Interviewer: The target is small ribosomal subunit protein uS9: MTQASSQRAVYWGTGRRKTAVARVRLVPGTGKIIINDRPGDQYLQYQEALLASVKGPLEILGLENSYDILVRAHGGGVHGQADAIKLGVARALCEVDPANRGPLKVEGYLKRDPRAVERKKYGLRKARKAPQYSKR

The starting minibinder is: SPEEEAELARLYARRREINARLDRMYAAARSKEDEDRVIEAMAPLNEVRDGIEDILDRMDARQ

Modelled complex:
């Protein structure tokens, strides 16, 4: 029952692709994948390419059998959700060890949907600008 | 650049705050509904992670 005391119980990650959203919990484990309370292979319709995509970030780091991937996903289709999960897993792995970012970036696992990046970058709502005023 | 490093530090601090809140909520969760609330509380992480990567990408591009 003892987990490593310097390790967190959960590593949190989010990902988006088109309208798909994934909320990923990466927990120390044995390589299980659970998506929306279903076995991940079943959820992804036994499509080997999608399973490989979701596991890819763990595989390039040699951690495939060290963590379980627990996911809540919605929106989009199954391909979009697999892409969103892939990003969420990669982000959670950066929480495990910041050194993971380099390899994940090189392999393209940290690329984001351009629309999601632009949508929330400002954090401000300045749609109601001041009326025009003479500049200066 | 010093401005980018300062903003990155603020985003890292914000990420730590969100993670700490998620950890507390997760430790206190007793029901499926509690778990759903923890999952929804992850929403702010996306903006923070996007902001961090934007800065890191700009720094990488200048090398």
């Amino acid at each position: 029952m003892t987990q490593a005391s310097s390790q967190r119980a959960v590593y949190w990650g989010t990902g988006r692709r088109k309208t798909a959203v994934a909320r990923v919990r990466l927990v120390p484990g044995t390589g299980k994948i659970i998506i929306n309370d279903r076995p991940g292979d079943q959820y992804l319709q036994y499509q080997e390419a999608l399973l490989a995509s979701v596991k890819g970030p763990l595989e390039i780091l040699g951690l495939e059998n060290s963590y379980d991937i627990l996911v809540r996903a919605h929106g989009g289709g199954v391909h979009g959700q697999a892409d969103a999960i892939k990003l969420g897993v990669a982000r959670a792995l950066c929480e495990v060890d910041p050194a993971n970012r380099g390899p994940l970036k090189v392999e393209g696992y940290l690329k984001r949907d351009p629309r999601a990046v632009e949508r929330k970058k400002y954090g401000l709502r300045k749609a109601r600008k001041a009326p025009q005023y003479s500049k200066r | 650049s010093p401005e980018e490093e300062a903003e990155l530090a603020r985003l890292y601090a914000r990420r730590r705050e969100i993670n700490a809140r998620l950890d507390r909520m997760y430790a206190a969760a007793r029901s499926k509904e509690d778990e759903d609330r923890v999952i929804e509380a992850m929403a702010p992480l996306n903006e923070v992670r996007d902001g961090i990567e934007d800065i890191l990408d700009r720094m990488d591009a200048r090398q």

Designer: All structures and binding outcomes here are computed by a model that scores predicted interfaces, not measured.

Interviewer: What does I39V/M42Q do to the starting binder, our reference?

Designer: It scores far below it. In the binder's second helix, Met42 lies against target Trp12, Gly13, Thr14 and Arg23; Gln42 keeps only Trp12 and a hydrogen bond to Thr14. Val39 loses isoleucine's reach to target Arg25 and Arg72. Poorer nonpolar packing is a plausible cause, from either change.

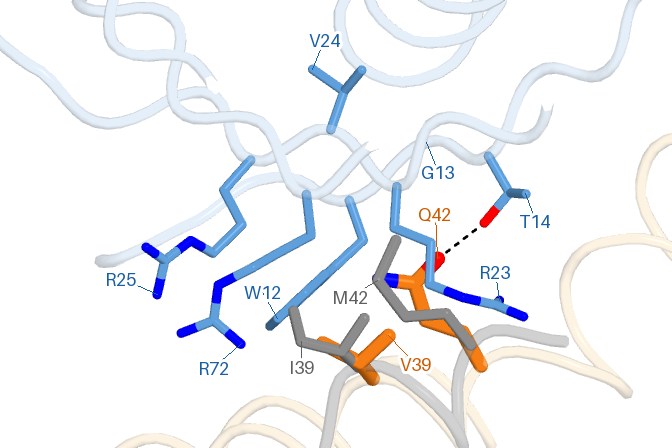
I39V/M42Q, with old side chains gray, new ones orange, and target residues, including Trp12 and Arg23, blue. In every panel, a dashed line is a polar contact in that particular model; the discussion ignores those that don't recur across predictions.

Interviewer: And A20E, in the first helix?

Designer: It is predicted to be harmless. Neither alanine nor glutamate makes lasting contact with the target, and the reference stays.

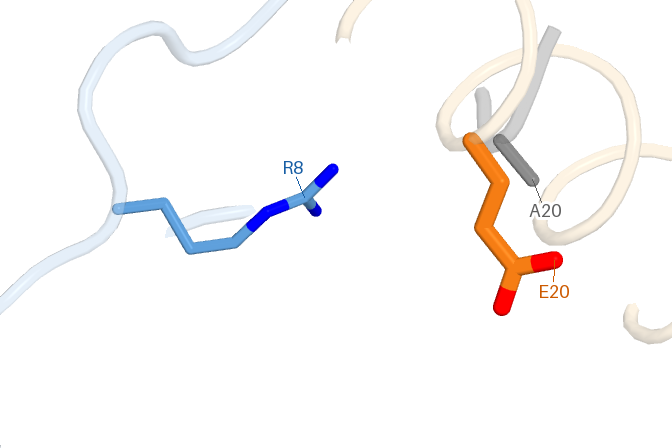
A20E with target Arg8.

Interviewer: How does E35W fare?

Designer: It is far inferior by the score. Binder Glu35 forms salt bridges with target Arg25 and Arg72, which tryptophan cannot do. The new complex is too uncertain to say where the ring goes.

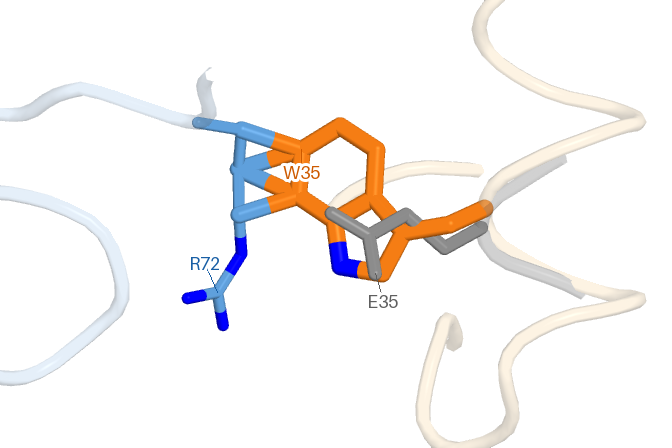
E35W with target Arg72, the old binder overlaid on the new pose.

Interviewer: What about M42W/R49H?

Designer: The pair is predicted to weaken binding greatly. It replaces the methionine beside target Trp12 and the arginine against target Arg91. Tryptophan may be too bulky there, but without a reliable pose that remains a guess.

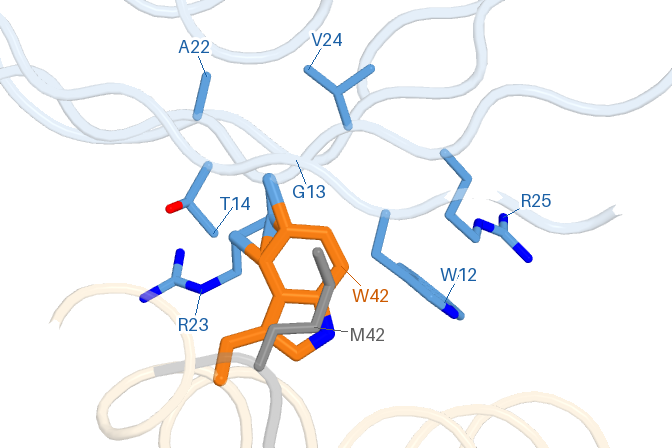
M42W with target Trp12, Thr14 and Arg23.

Interviewer: What comes of R49E/D54R?

Designer: It scores level with the reference and is not kept. Glu49 adds a salt bridge to target Arg91 and hydrogen bonds to Thr14. Arg54 gives up aspartate's bridge to target Arg112 and sits near the similarly positive Arg128. Gain and loss may cancel.

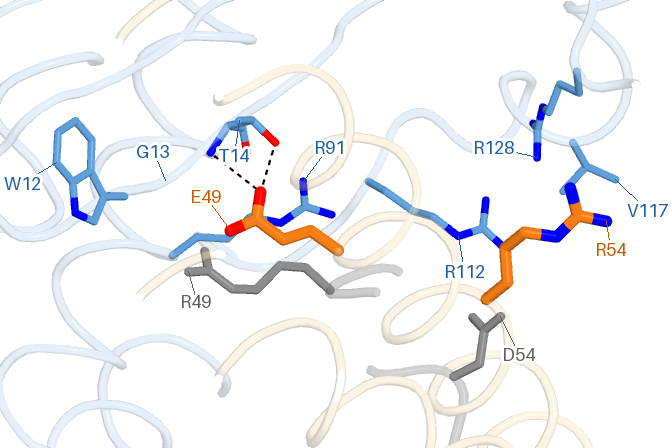
R49E/D54R with target Thr14, Arg91, Arg112 and Arg128.

Interviewer: And M42K/R49K?

Designer: That design falls far below the reference in score. Neither lysine can be placed reliably. Position 42 normally packs against target Trp12 and Arg23, where a positive charge is probably unwelcome, though R49K may contribute.

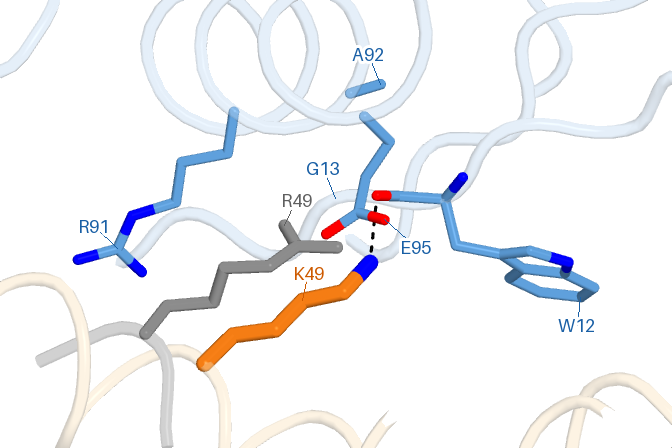
R49K with target Trp12, Arg91 and Glu95.

Interviewer: What does R49A do alone?

Designer: It is predicted to be helpful, and this design becomes the reference. Alanine still touches target Arg91, and binder Leu45 gains contact with target Thr14. Removing a positive side chain from beside Arg91 may relieve repulsion.

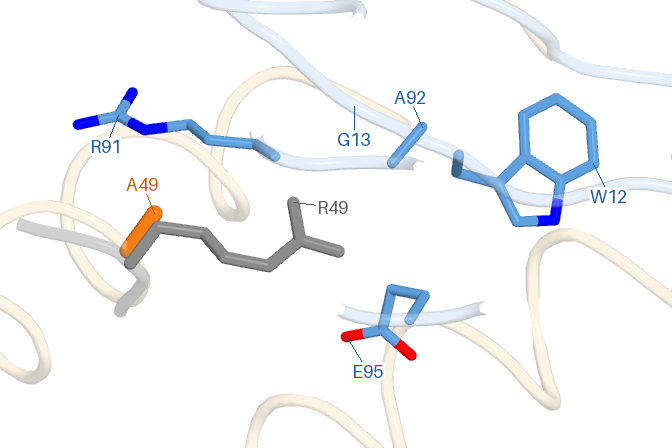
R49A with target Trp12, Arg91 and Glu95.

Interviewer: With Ala49 in place, how about R15K/D54E?

Designer: Predicted binding is about the same, so the reference stands. Lys15, in the first helix, preserves the salt bridge to target Glu95, while Glu54 trades target Arg112 for Lys120. Both keep their charge and have a partner, which may explain the tolerance.

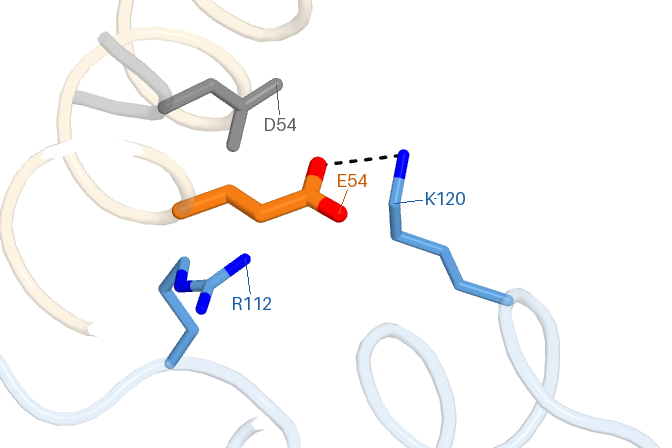
D54E with target Arg112 and Lys120.

Interviewer: What happens with L22W/D23V?

Designer: It is predicted to be very harmful. Binder Leu22 rests on target Trp12, while binder Asp23 hydrogen-bonds to that tryptophan and pairs with target Arg8. Valine cannot make those polar links, and a larger residue at 22 may crowd the site, but no dependable structure emerges.

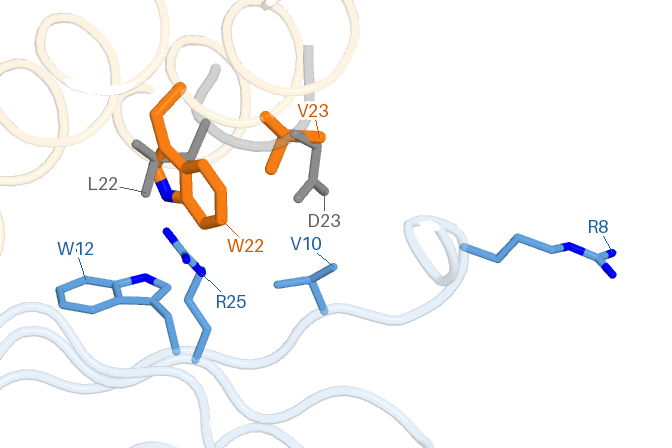
L22W/D23V with target Arg8, Val10 and Trp12.

Interviewer: And A49Y/D50L?

Designer: The score hardly moves, and neither change is kept. Tyr49 lies against target Gly13 and Arg91 and hydrogen-bonds to the Trp12 backbone. Leu50 loses aspartate's bridge to target Arg91, but binder Glu53 switches there from target Arg101, perhaps compensating.

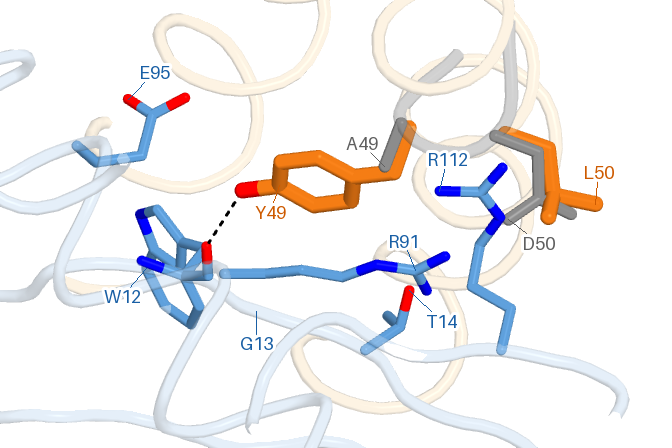
A49Y/D50L with target Trp12, Gly13, Arg91 and Arg112.

Interviewer: How does D36Q/D57Q compare?

Designer: It is inferior by the score. Gln36 turns a salt bridge with target Arg72 into a hydrogen bond. Near the second helix's end, binder Asp57 bridges target Arg101, Lys105 and Arg112, whereas Gln57 only grazes that area. Either lost charge could matter.

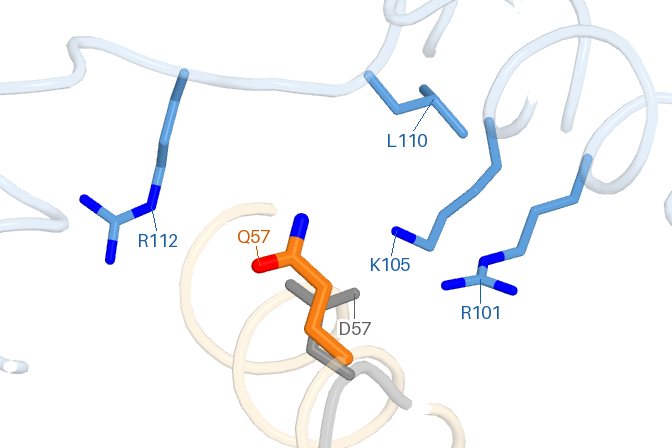
D57Q with target Arg101, Lys105, Leu110 and Arg112.

Interviewer: And D36Q by itself?

Designer: Alone it is predicted to be harmless, leaving the reference unchanged. Gln36 again hydrogen-bonds to target Arg72, apparently an adequate substitute for the bridge. That points to D57Q as the costly half of the pair.

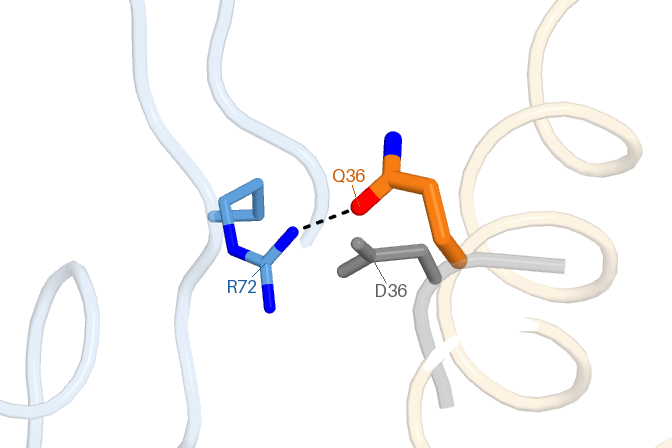
D36Q with target Arg72.

Interviewer: What about D54Y/D57M?

Designer: This one scores below the reference. Tyr54 finds no stable partner in place of target Arg112, and Met57 merely leans on target Lys105. Both aspartates' salt bridges vanish, again suggesting that this basic patch prefers acidic partners.

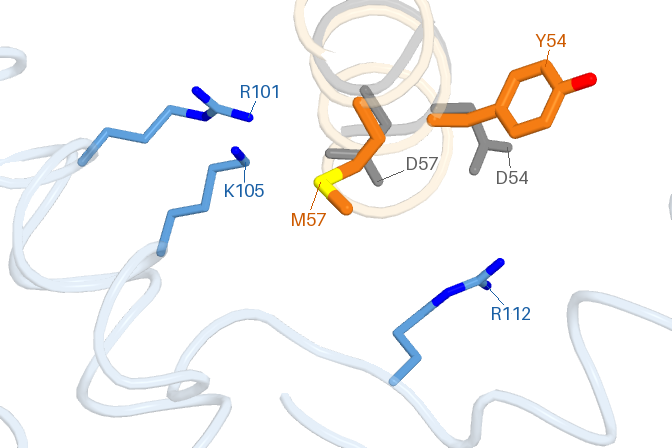
D54Y/D57M with target Arg101, Lys105 and Arg112.

Interviewer: What comes of E40A/A49W?

Designer: It is predicted to strengthen binding and becomes the reference. Where Ala49 touches only target Arg91, Trp49 spreads along that helix to Cys94 and Glu95. Ala40 gives up a salt bridge with target Arg23. The broader packing plausibly drives the gain, though neither change is tested alone.

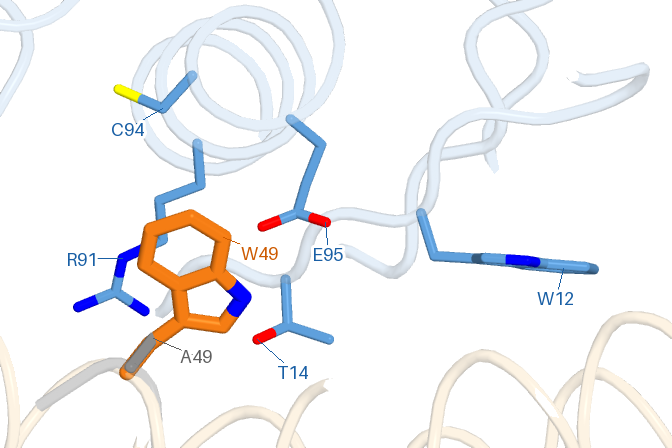
A49W with target Arg91, Cys94 and Glu95.

Interviewer: From there, what does N19K/D36Y do?

Designer: The pair is predicted to be harmful. Lys19 replaces a hydrogen bond to target Glu95 with a salt bridge, but binder Arg15 loses its own bridge there, and binder Asp23 loses target Arg8. Tyr36 only brushes target Arg72, without the polar link that aspartate or glutamine makes. These losses may outweigh the new bridge.

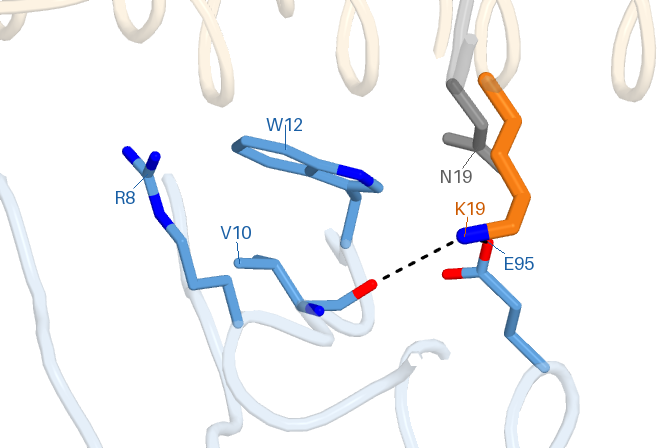
N19K with target Arg8, Val10, Trp12 and Glu95.

Interviewer: And N19W/M42N?

Designer: By the score it is greatly inferior. Trp19 packs against target Tyr11, Trp12 and Glu95 in place of the hydrogen bond, while Asn42 retains only target Thr14, losing Trp12 and Arg23. The binder shifts, and its Leu22 leaves target Trp12. This fits a need for methionine's packing, though Trp19 may share the blame.

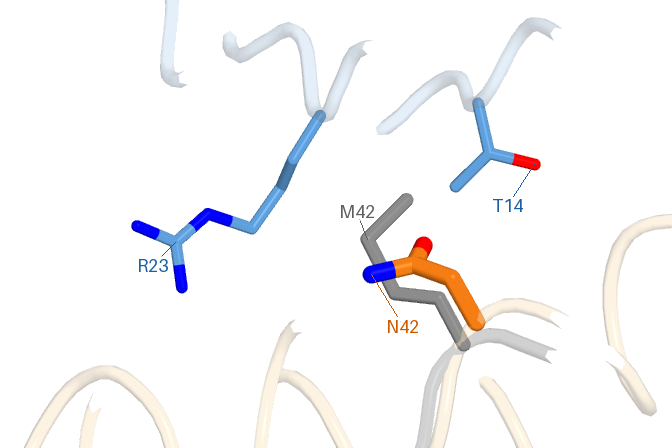
M42N with target Thr14 and Arg23, the old binder overlaid on the new pose.

Interviewer: How does D50T/D60E fare?

Designer: It is superior by the score, and both changes are kept. Asp60 pairs with target Arg101 alone, while the longer Glu60 also reaches target Lys105. Thr50 stays against target Arg112 but loses the Arg91 bridge, and binder Glu53 gains one to Arg112. Better charge pairing may explain it, but the changes' shares are unknown.

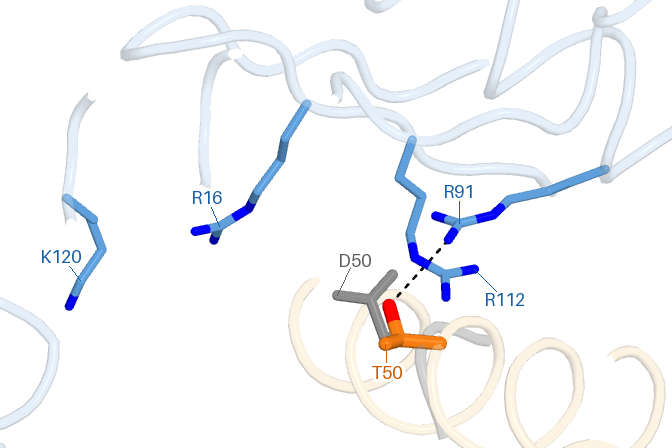
D50T with target Arg16, Arg91, Arg112 and Lys120.

Interviewer: Which design is best overall?

Designer: That one, which carries E40A/R49W/D50T/D60E and scores far above the start, with a confidently predicted interface: SPEEEAELARLYARRREINARLDRMYAAARSKEDEDRVIAAMAPLNEVWTGIEDILDRMEARQ

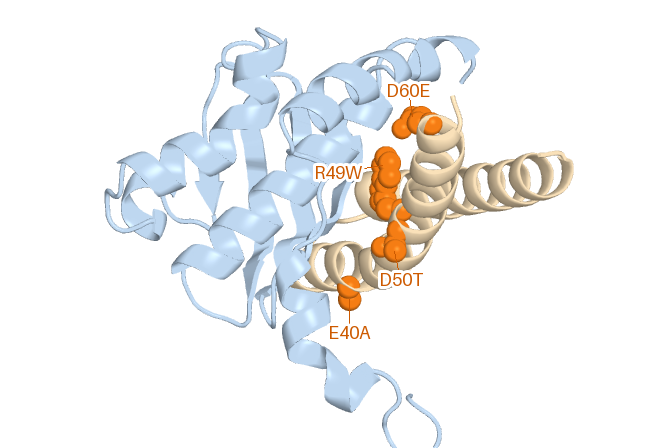
The final complex, target pale blue and binder pale orange, with side chains that differ from the start as orange spheres.

Interviewer: What does this target want from a binder?

Designer: The predictions favor nonpolar packing flanked by matched charges. Binder Leu22, Tyr26, Val38, Ile39 and Met42 cover the target's strands around Trp12 and Arg23. At binder position 49, alanine beats arginine, and the best design lays tryptophan against the target's helix.

They also favor acids facing the target's basic residues: Asp23 for Arg8, Glu35 for Arg25, and Asp57 and Glu60 for Arg101 and Lys105. Target Glu95 is served by a positive residue at binder position 15 and asparagine at 19.

They argue against a bulky aromatic at 35, removing the charge at 57, or disturbing Leu22 and Asp23 together. Every design replacing Met42 also scores far below its reference, though always alongside another change.